The target was a toxin from an unclassified Sphingomonas, possibly a single domain of it.

Target sequence: MSLELKFAKRAEDDLQQIWRYSAIEWGVEQADAYITGMRARCMLLCDNPALGPERFYGRRALRRWPAGSHILYYRIEGRRVRVVRILHSAMDPRRHLS

Starting nanobody, numbered sequentially along the chain: QVQLVESGGGLVQPGGSLRLSCAASGFTLSSFAMGWFRQDPGKEREFVAALSSLDGSPAYADSVKGRFTISRDNAKNTLYLQMNNPKPEDTAVYYCARGFGWTNDFSEDKVYYWGQGTQVTVSS

All structures and effects on binding described here were computed, not measured.

The first step put arginine in place of the nanobody's Phe32, in CDR1, and asparagine in place of Phe100, in CDR3. Predicted binding was essentially unchanged. Arg32 kept the phenylalanine's contact with target Ile35, formed a salt bridge with target Asp32 and hydrogen-bonded to Thr36. Asn100 exchanged packing against target Leu15 and Gln16 for a hydrogen bond to Gln16 and contact with Trp19. Polar gains may have balanced the lost aromatic surface. The starting design remained the parent, the best so far and the base for further mutations.

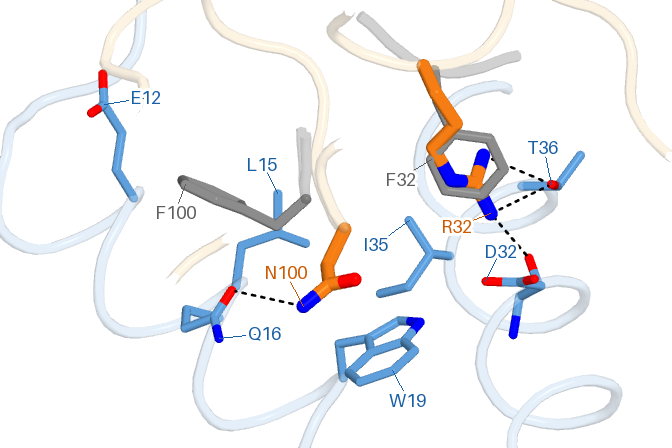
Arginine for Phe32 and asparagine for Phe100 near target Gln16, Trp19, Asp32 and Ile35, with old side chains gray, new ones orange and target residues blue. In every panel, a dashed line is a polar contact in that particular model; the text follows the consensus of the predictions, so the two can differ.

Next came arginine in place of Asp55, in CDR2, and phenylalanine in place of Trp102, in CDR3. The pair was predicted to improve binding. Asp55 had made no steady contact, whereas the longer, positive arginine reached target Ser2 and Met43 and formed a salt bridge with Asp47. Phe102 occupied the tryptophan's largely hydrophobic site, retaining target Phe7, Leu15, Ile35, Arg39 and Cys42 but not Met38. The salt bridge was a plausible source of the gain, although neither mutation was tested alone. Both entered the parent.

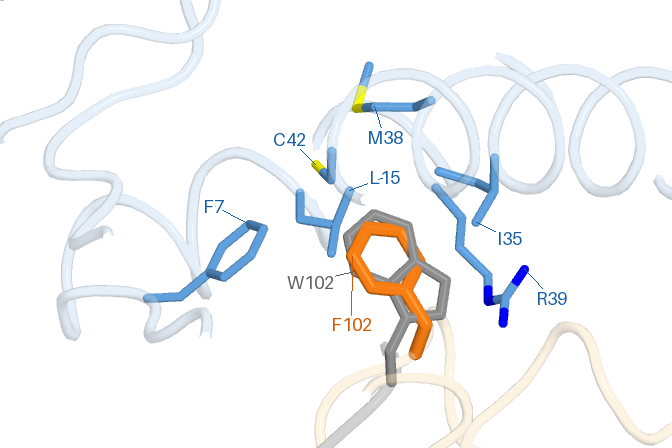
Phenylalanine for Trp102 among target Phe7, Leu15, Ile35, Met38, Arg39 and Cys42.

With arginine in place of Lys110 and asparagine in place of Tyr112, both in CDR3, predicted binding was stronger. In the parent, Lys110 had sat near the like charge of target Lys9. Arg110, whose broad guanidinium group can engage several partners, lay against target Glu12, paired with Asp13 and hydrogen-bonded to Gln16. Asn112 only grazed target Trp19, against which the tyrosine had rested, so the arginine's network probably outweighed that loss. Both mutations were kept.

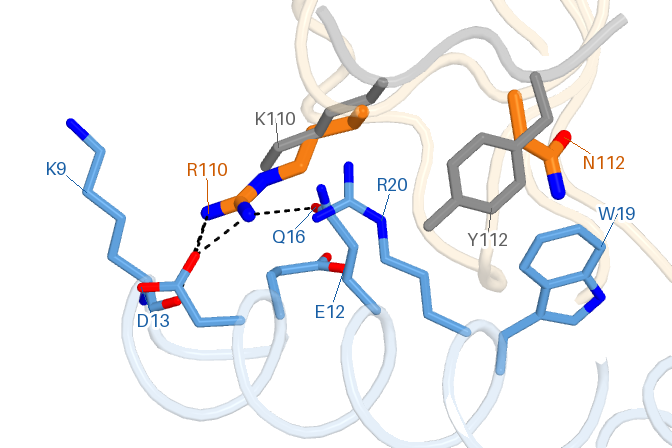
Arginine for Lys110 and asparagine for Tyr112 near target Glu12, Asp13, Gln16 and Trp19.

Proline in place of Gly101 and tyrosine in place of Asn112, again in CDR3, were expected to hurt binding greatly. The old residues had only brushed target Leu15 and Trp19, respectively, and the mutant could not be placed reliably on the target. Since earlier parents had accommodated Tyr112, suspicion fell on proline, which cannot adopt many backbone conformations open to glycine. The parent was retained.

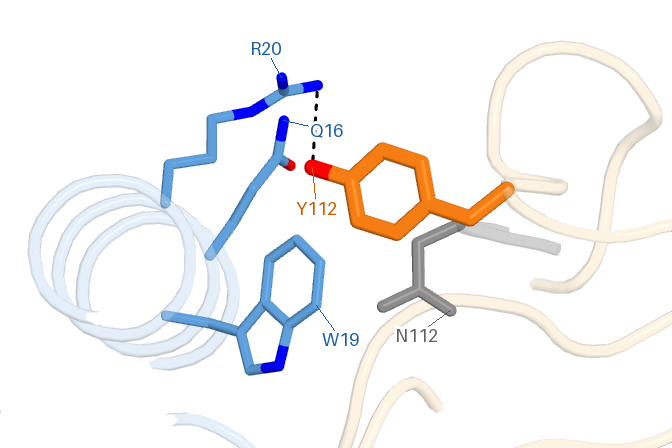
Tyrosine for Asn112 near target Gln16, Trp19 and Arg20.

The fifth step introduced tryptophan in place of Phe102 and isoleucine in place of Tyr113, at the end of CDR3. Predicted binding was weaker, and both were discarded. Trp102 touched everything the phenylalanine did in this parent, plus target Cys42, while Ile113 lost the tyrosine's contact with target Trp19. Either that loss or a poorer fit of the larger ring could have been responsible.

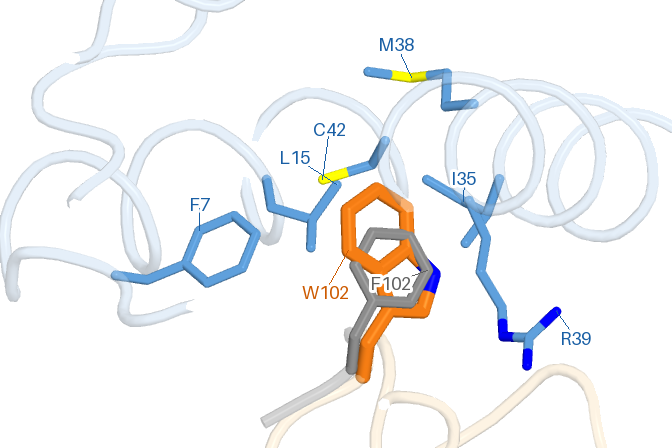
Tryptophan for Phe102 among target Phe7, Leu15, Ile35, Met38, Arg39 and Cys42.

Tyrosine in place of Phe32, together with leucine in place of Phe100, was predicted to impair binding severely. Tyr32 stayed against target Asp32 but lost Ile35. Leu100 kept target Gln16 and Trp19 and gained Leu15, but missed Arg20, which Phe100 reached in this parent. The salt bridge from Arg55 and the hydrogen bond from Arg110 to target Gln16 also vanished, suggesting a disturbance across the interface. Neither mutation was kept.

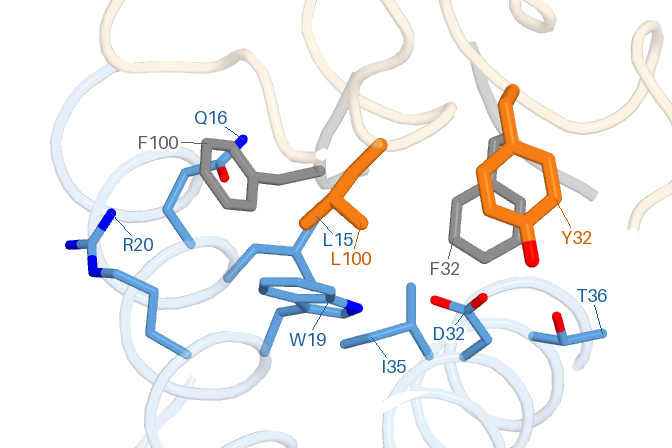
Tyrosine for Phe32 and leucine for Phe100 near target Gln16, Trp19, Arg20, Asp32 and Ile35.

The following step placed tyrosine at both Ser31 and Phe32 in CDR1. Predicted binding was far weaker, and the parent stood. Tyr31 added target Arg39 to the serine's contact with Thr36, and Tyr32 hydrogen-bonded to Thr36 but again left Ile35. Tyr32 was common to this step and the previous one, hinting that its hydroxyl suited the site poorly.

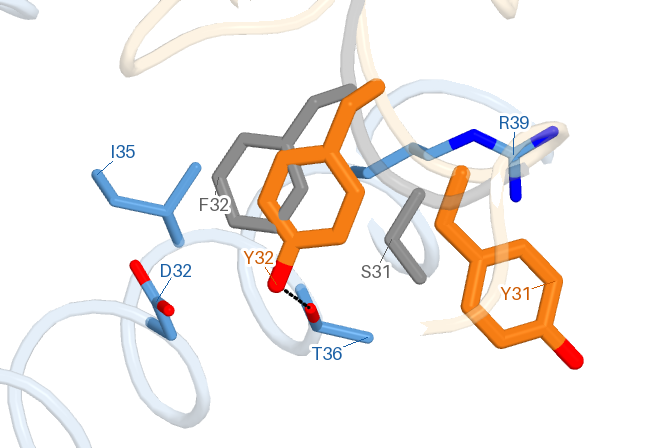
Tyrosines for Ser31 and Phe32 beside target Asp32, Ile35, Thr36 and Arg39.

Valine in place of Leu54, in CDR2, and histidine in place of Tyr113 left predicted binding about the same, and were not adopted. The shorter valine held target Leu5 and Met43 but lost Cys42, which Phe102 picked up. His113 made no steady contact with the target, so losing the Trp19 contact here seemed tolerable. By inference, Trp102 became the likelier liability in the fifth step.

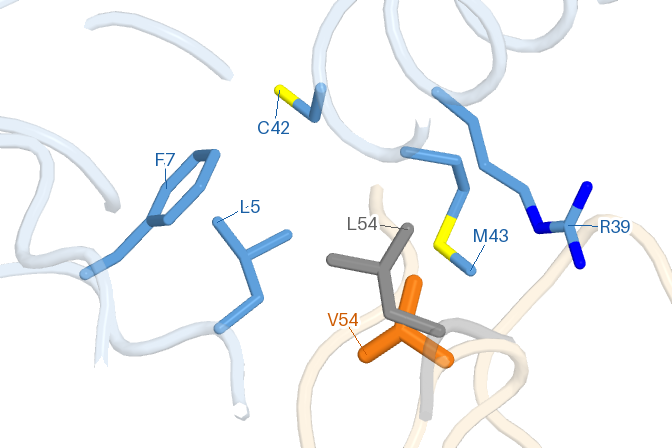
Valine for Leu54 near target Leu5, Cys42 and Met43.

Aspartate in place of Asn104 and isoleucine in place of Asp105, both in CDR3, were expected to help binding. Neither old residue had a steady contact in the parent; Asp104 merely grazed target Glu12, and Ile105 made no lasting contact. Elsewhere, the nanobody's Ser53 gained packing and a hydrogen bond with target Arg39, and Phe102 reached Cys42. The mutated residues' own contacts did not explain the result, which may have reflected loop shape. This variant became the parent.

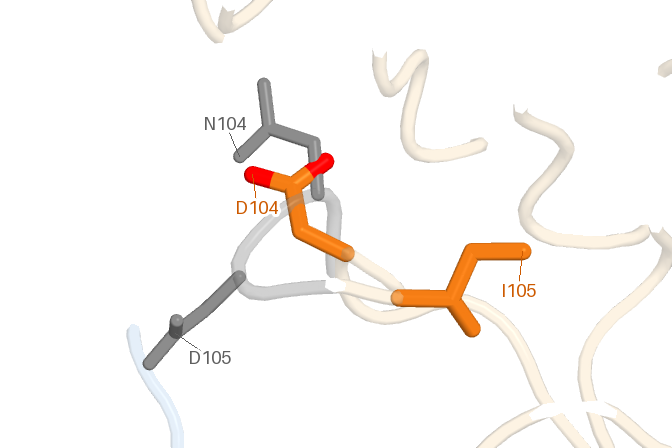
Aspartate for Asn104 and isoleucine for Asp105, with no target residue close enough to be drawn.

The tenth step used methionine in place of Phe100 and asparagine in place of Arg110. Predicted binding was weaker. Met100 matched the ring's contacts with target Gln16, Trp19 and Arg20, but the short, neutral Asn110 gave up salt bridges to Glu12 and Asp13 and scarcely reached Gln16. The backbone hydrogen bond from the nanobody's Asp109 to Gln16 also disappeared. The parent was unchanged.

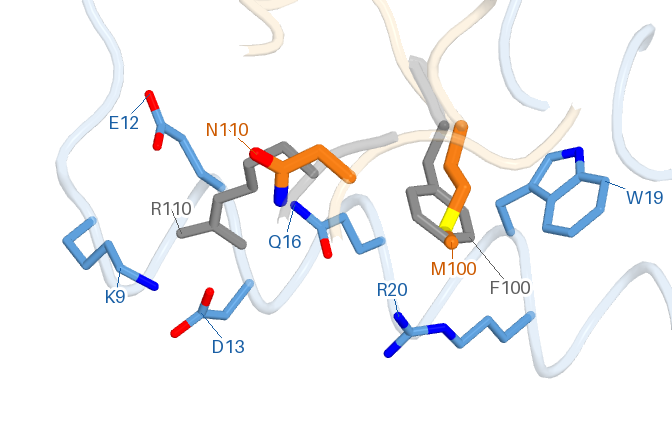
Methionine for Phe100 and asparagine for Arg110 near target Glu12, Asp13, Gln16, Trp19 and Arg20.

Methionine in place of Phe100 was then combined with serine in place of Thr103, also in CDR3. This pair was predicted to impair binding and was dropped. Ser103 kept the threonine's contact with target Phe7 and added a hydrogen bond to Glu12, although Asp104 now lay near that like charge. Met100 again retained the ring's partners, and Tyr113 lost target Trp19, as it had in the previous step. A flexible chain perhaps supported this patch less well than a flat ring.

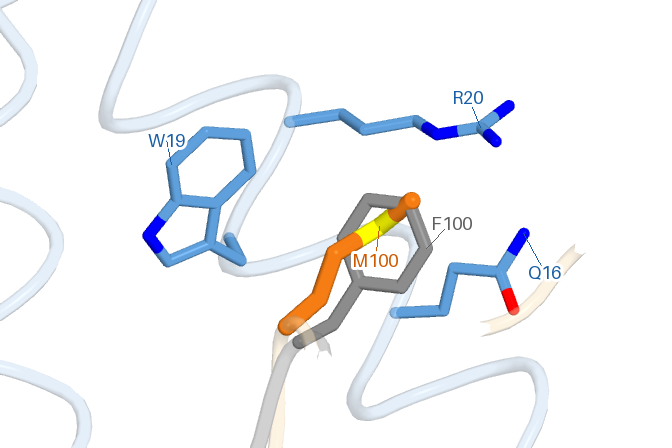
Methionine for Phe100 against target Gln16, Trp19 and Arg20.

Leucine in place of Ser31 and isoleucine in place of Leu54 made no appreciable difference to predicted binding. Leu31 rested on target Thr36, which the serine now only brushed, and Ile54 added Arg39 to the contacts with Leu5 and Met43. Meanwhile the nanobody's Phe32, Ser53 and Arg55 lost packing against target Ile35, Arg39 and Met43, respectively. Gains and losses apparently cancelled, and the parent stayed.

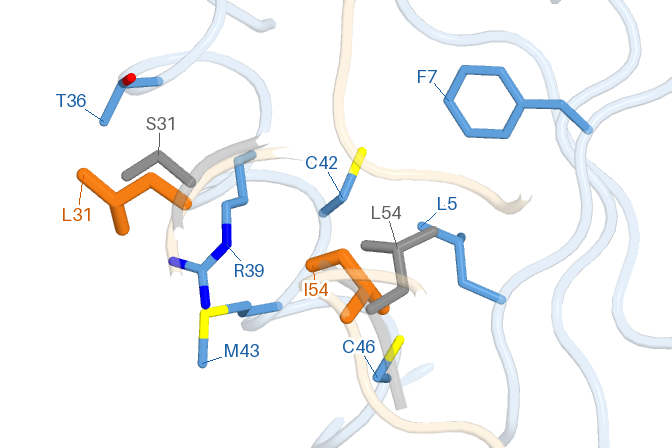
Leucine for Ser31 and isoleucine for Leu54 near target Leu5, Thr36, Arg39 and Met43.

Predicted binding also held level with leucine in place of Ser31 and serine in place of Thr103, and neither was carried forward. Leu31 lay against target Thr36 and Arg39, Ser103 preserved the Phe7 contact, and Phe32 and Ser53 lost the same packing as before. The apparent tolerance of Ser103 pointed toward Met100 as the cost in the eleventh step.

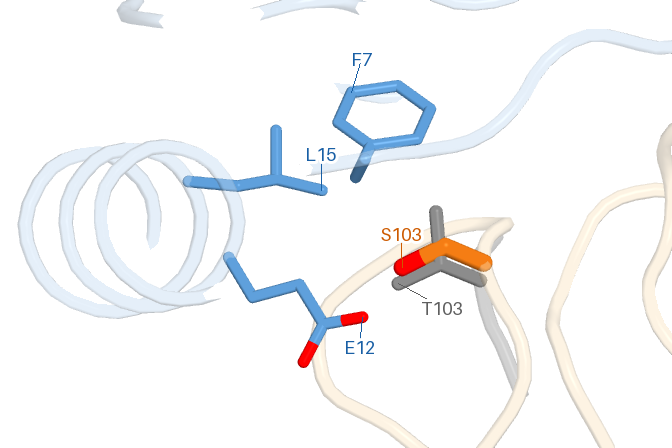
Serine for Thr103 near target Phe7, Glu12 and Leu15.

Lysines in place of Phe32 and Asp104 were expected to hurt binding. Lys32 formed a salt bridge with target Asp32 but lost Ile35, and Lys104 exchanged a marginal contact with target Glu12 for a salt bridge with Glu4. Arg55 and Asn112 also parted from target Met43 and Trp19. Exposed ion pairs compete with water and may not have repaid the lost packing. The parent was kept.

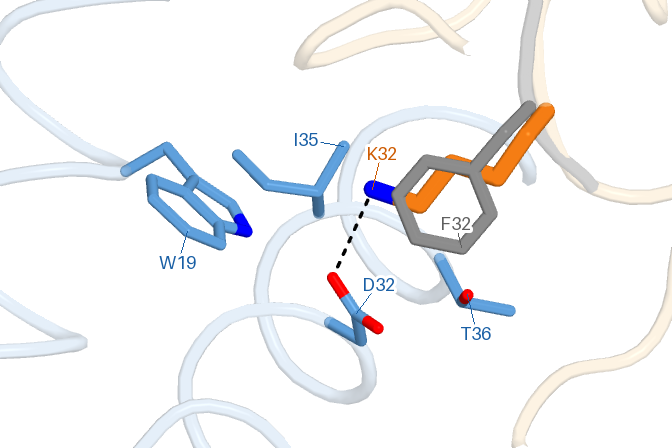
Lysine for Phe32 near target Asp32, Ile35 and Thr36.

With leucine in place of Phe100 and histidine in place of Thr103, predicted binding was much weaker. Leu100 again traded target Arg20 for Leu15, while His103 lay against Glu12 instead of Phe7. Both Asp109 and Arg110 lost their hydrogen bonds to target Gln16. The resemblance to the sixth step implicated leucine, though histidine may have contributed. Both were set aside.

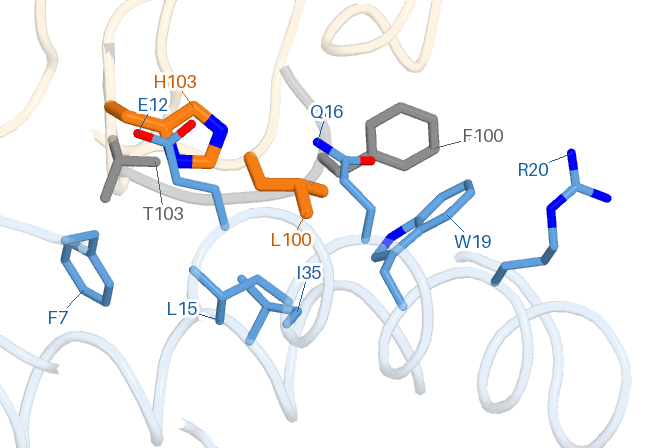
Leucine for Phe100 and histidine for Thr103 near target Phe7, Glu12, Leu15, Gln16, Trp19 and Arg20.

Serine in place of Thr103 and asparagine in place of Arg110 were predicted to impair binding and were not kept. Ser103 stayed on target Phe7, and both new residues hydrogen-bonded to Glu12, but the arginine's salt bridges and its bond to Gln16 were gone. Because Ser103 had seemed tolerable, removing the arginine was the likelier cause.

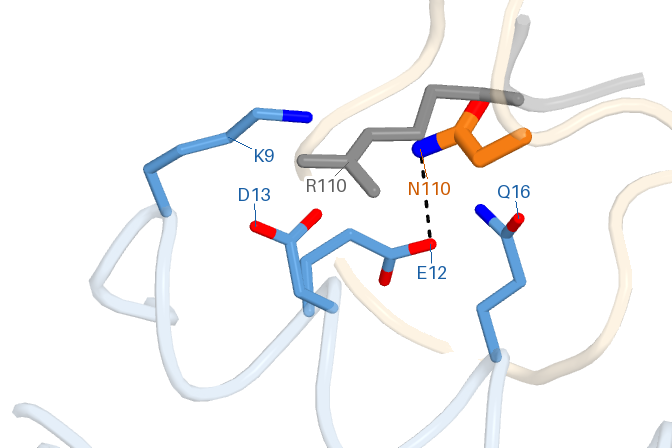
Asparagine for Arg110 near target Lys9, Glu12, Asp13 and Gln16.

The best design was therefore that of the ninth step, carrying Arg55, Phe102, Asp104, Ile105, Arg110 and Asn112. Its interface was modelled with confidence, and its predicted binding was far stronger than that of the starting nanobody.

Final sequence: QVQLVESGGGLVQPGGSLRLSCAASGFTLSSFAMGWFRQDPGKEREFVAALSSLRGSPAYADSVKGRFTISRDNAKNTLYLQMNNPKPEDTAVYYCARGFGFTDIFSEDRVNYWGQGTQVTVSS

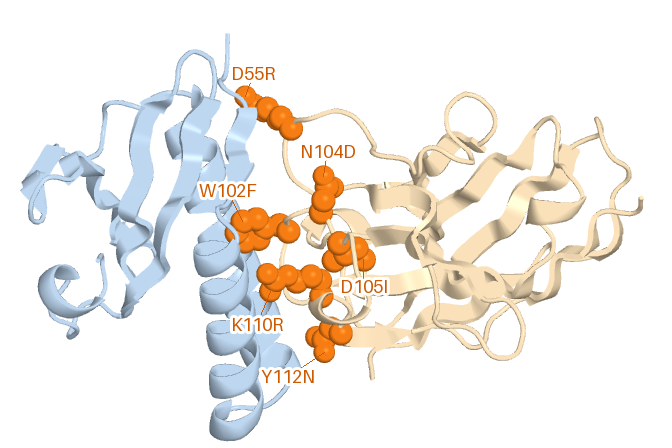
The final complex, with the target pale blue, the nanobody pale orange and side chains that differ from the start as orange spheres.

For this target, the predictions favored a hydrophobic center flanked by arginines. Phenylalanine at nanobody position 102 filled the site lined by target Phe7, Leu15, Ile35, Met38, Arg39 and Cys42. Phe100 covered target Gln16, Trp19 and Arg20, Phe32 met target Asp32 and Ile35, and an aliphatic residue at 54 lay against target Leu5 and Met43. Around these, Arg55 paired with target Asp47, Arg98 with Asp32, and Arg110 with Glu12 and Asp13, while Ser53 hydrogen-bonded to Arg39. A small residue at 103 suited target Phe7, and Asp104 with Ile105 was favored despite little direct contact.

Although mutations were always tested in pairs, the predictions argued against proline at nanobody position 101, tyrosine or lysine at 32, leucine or methionine at 100, asparagine at 110 and, more tentatively, tryptophan at 102. Added bulk or a new salt bridge did not reliably strengthen predicted binding when existing contacts were lost along the way.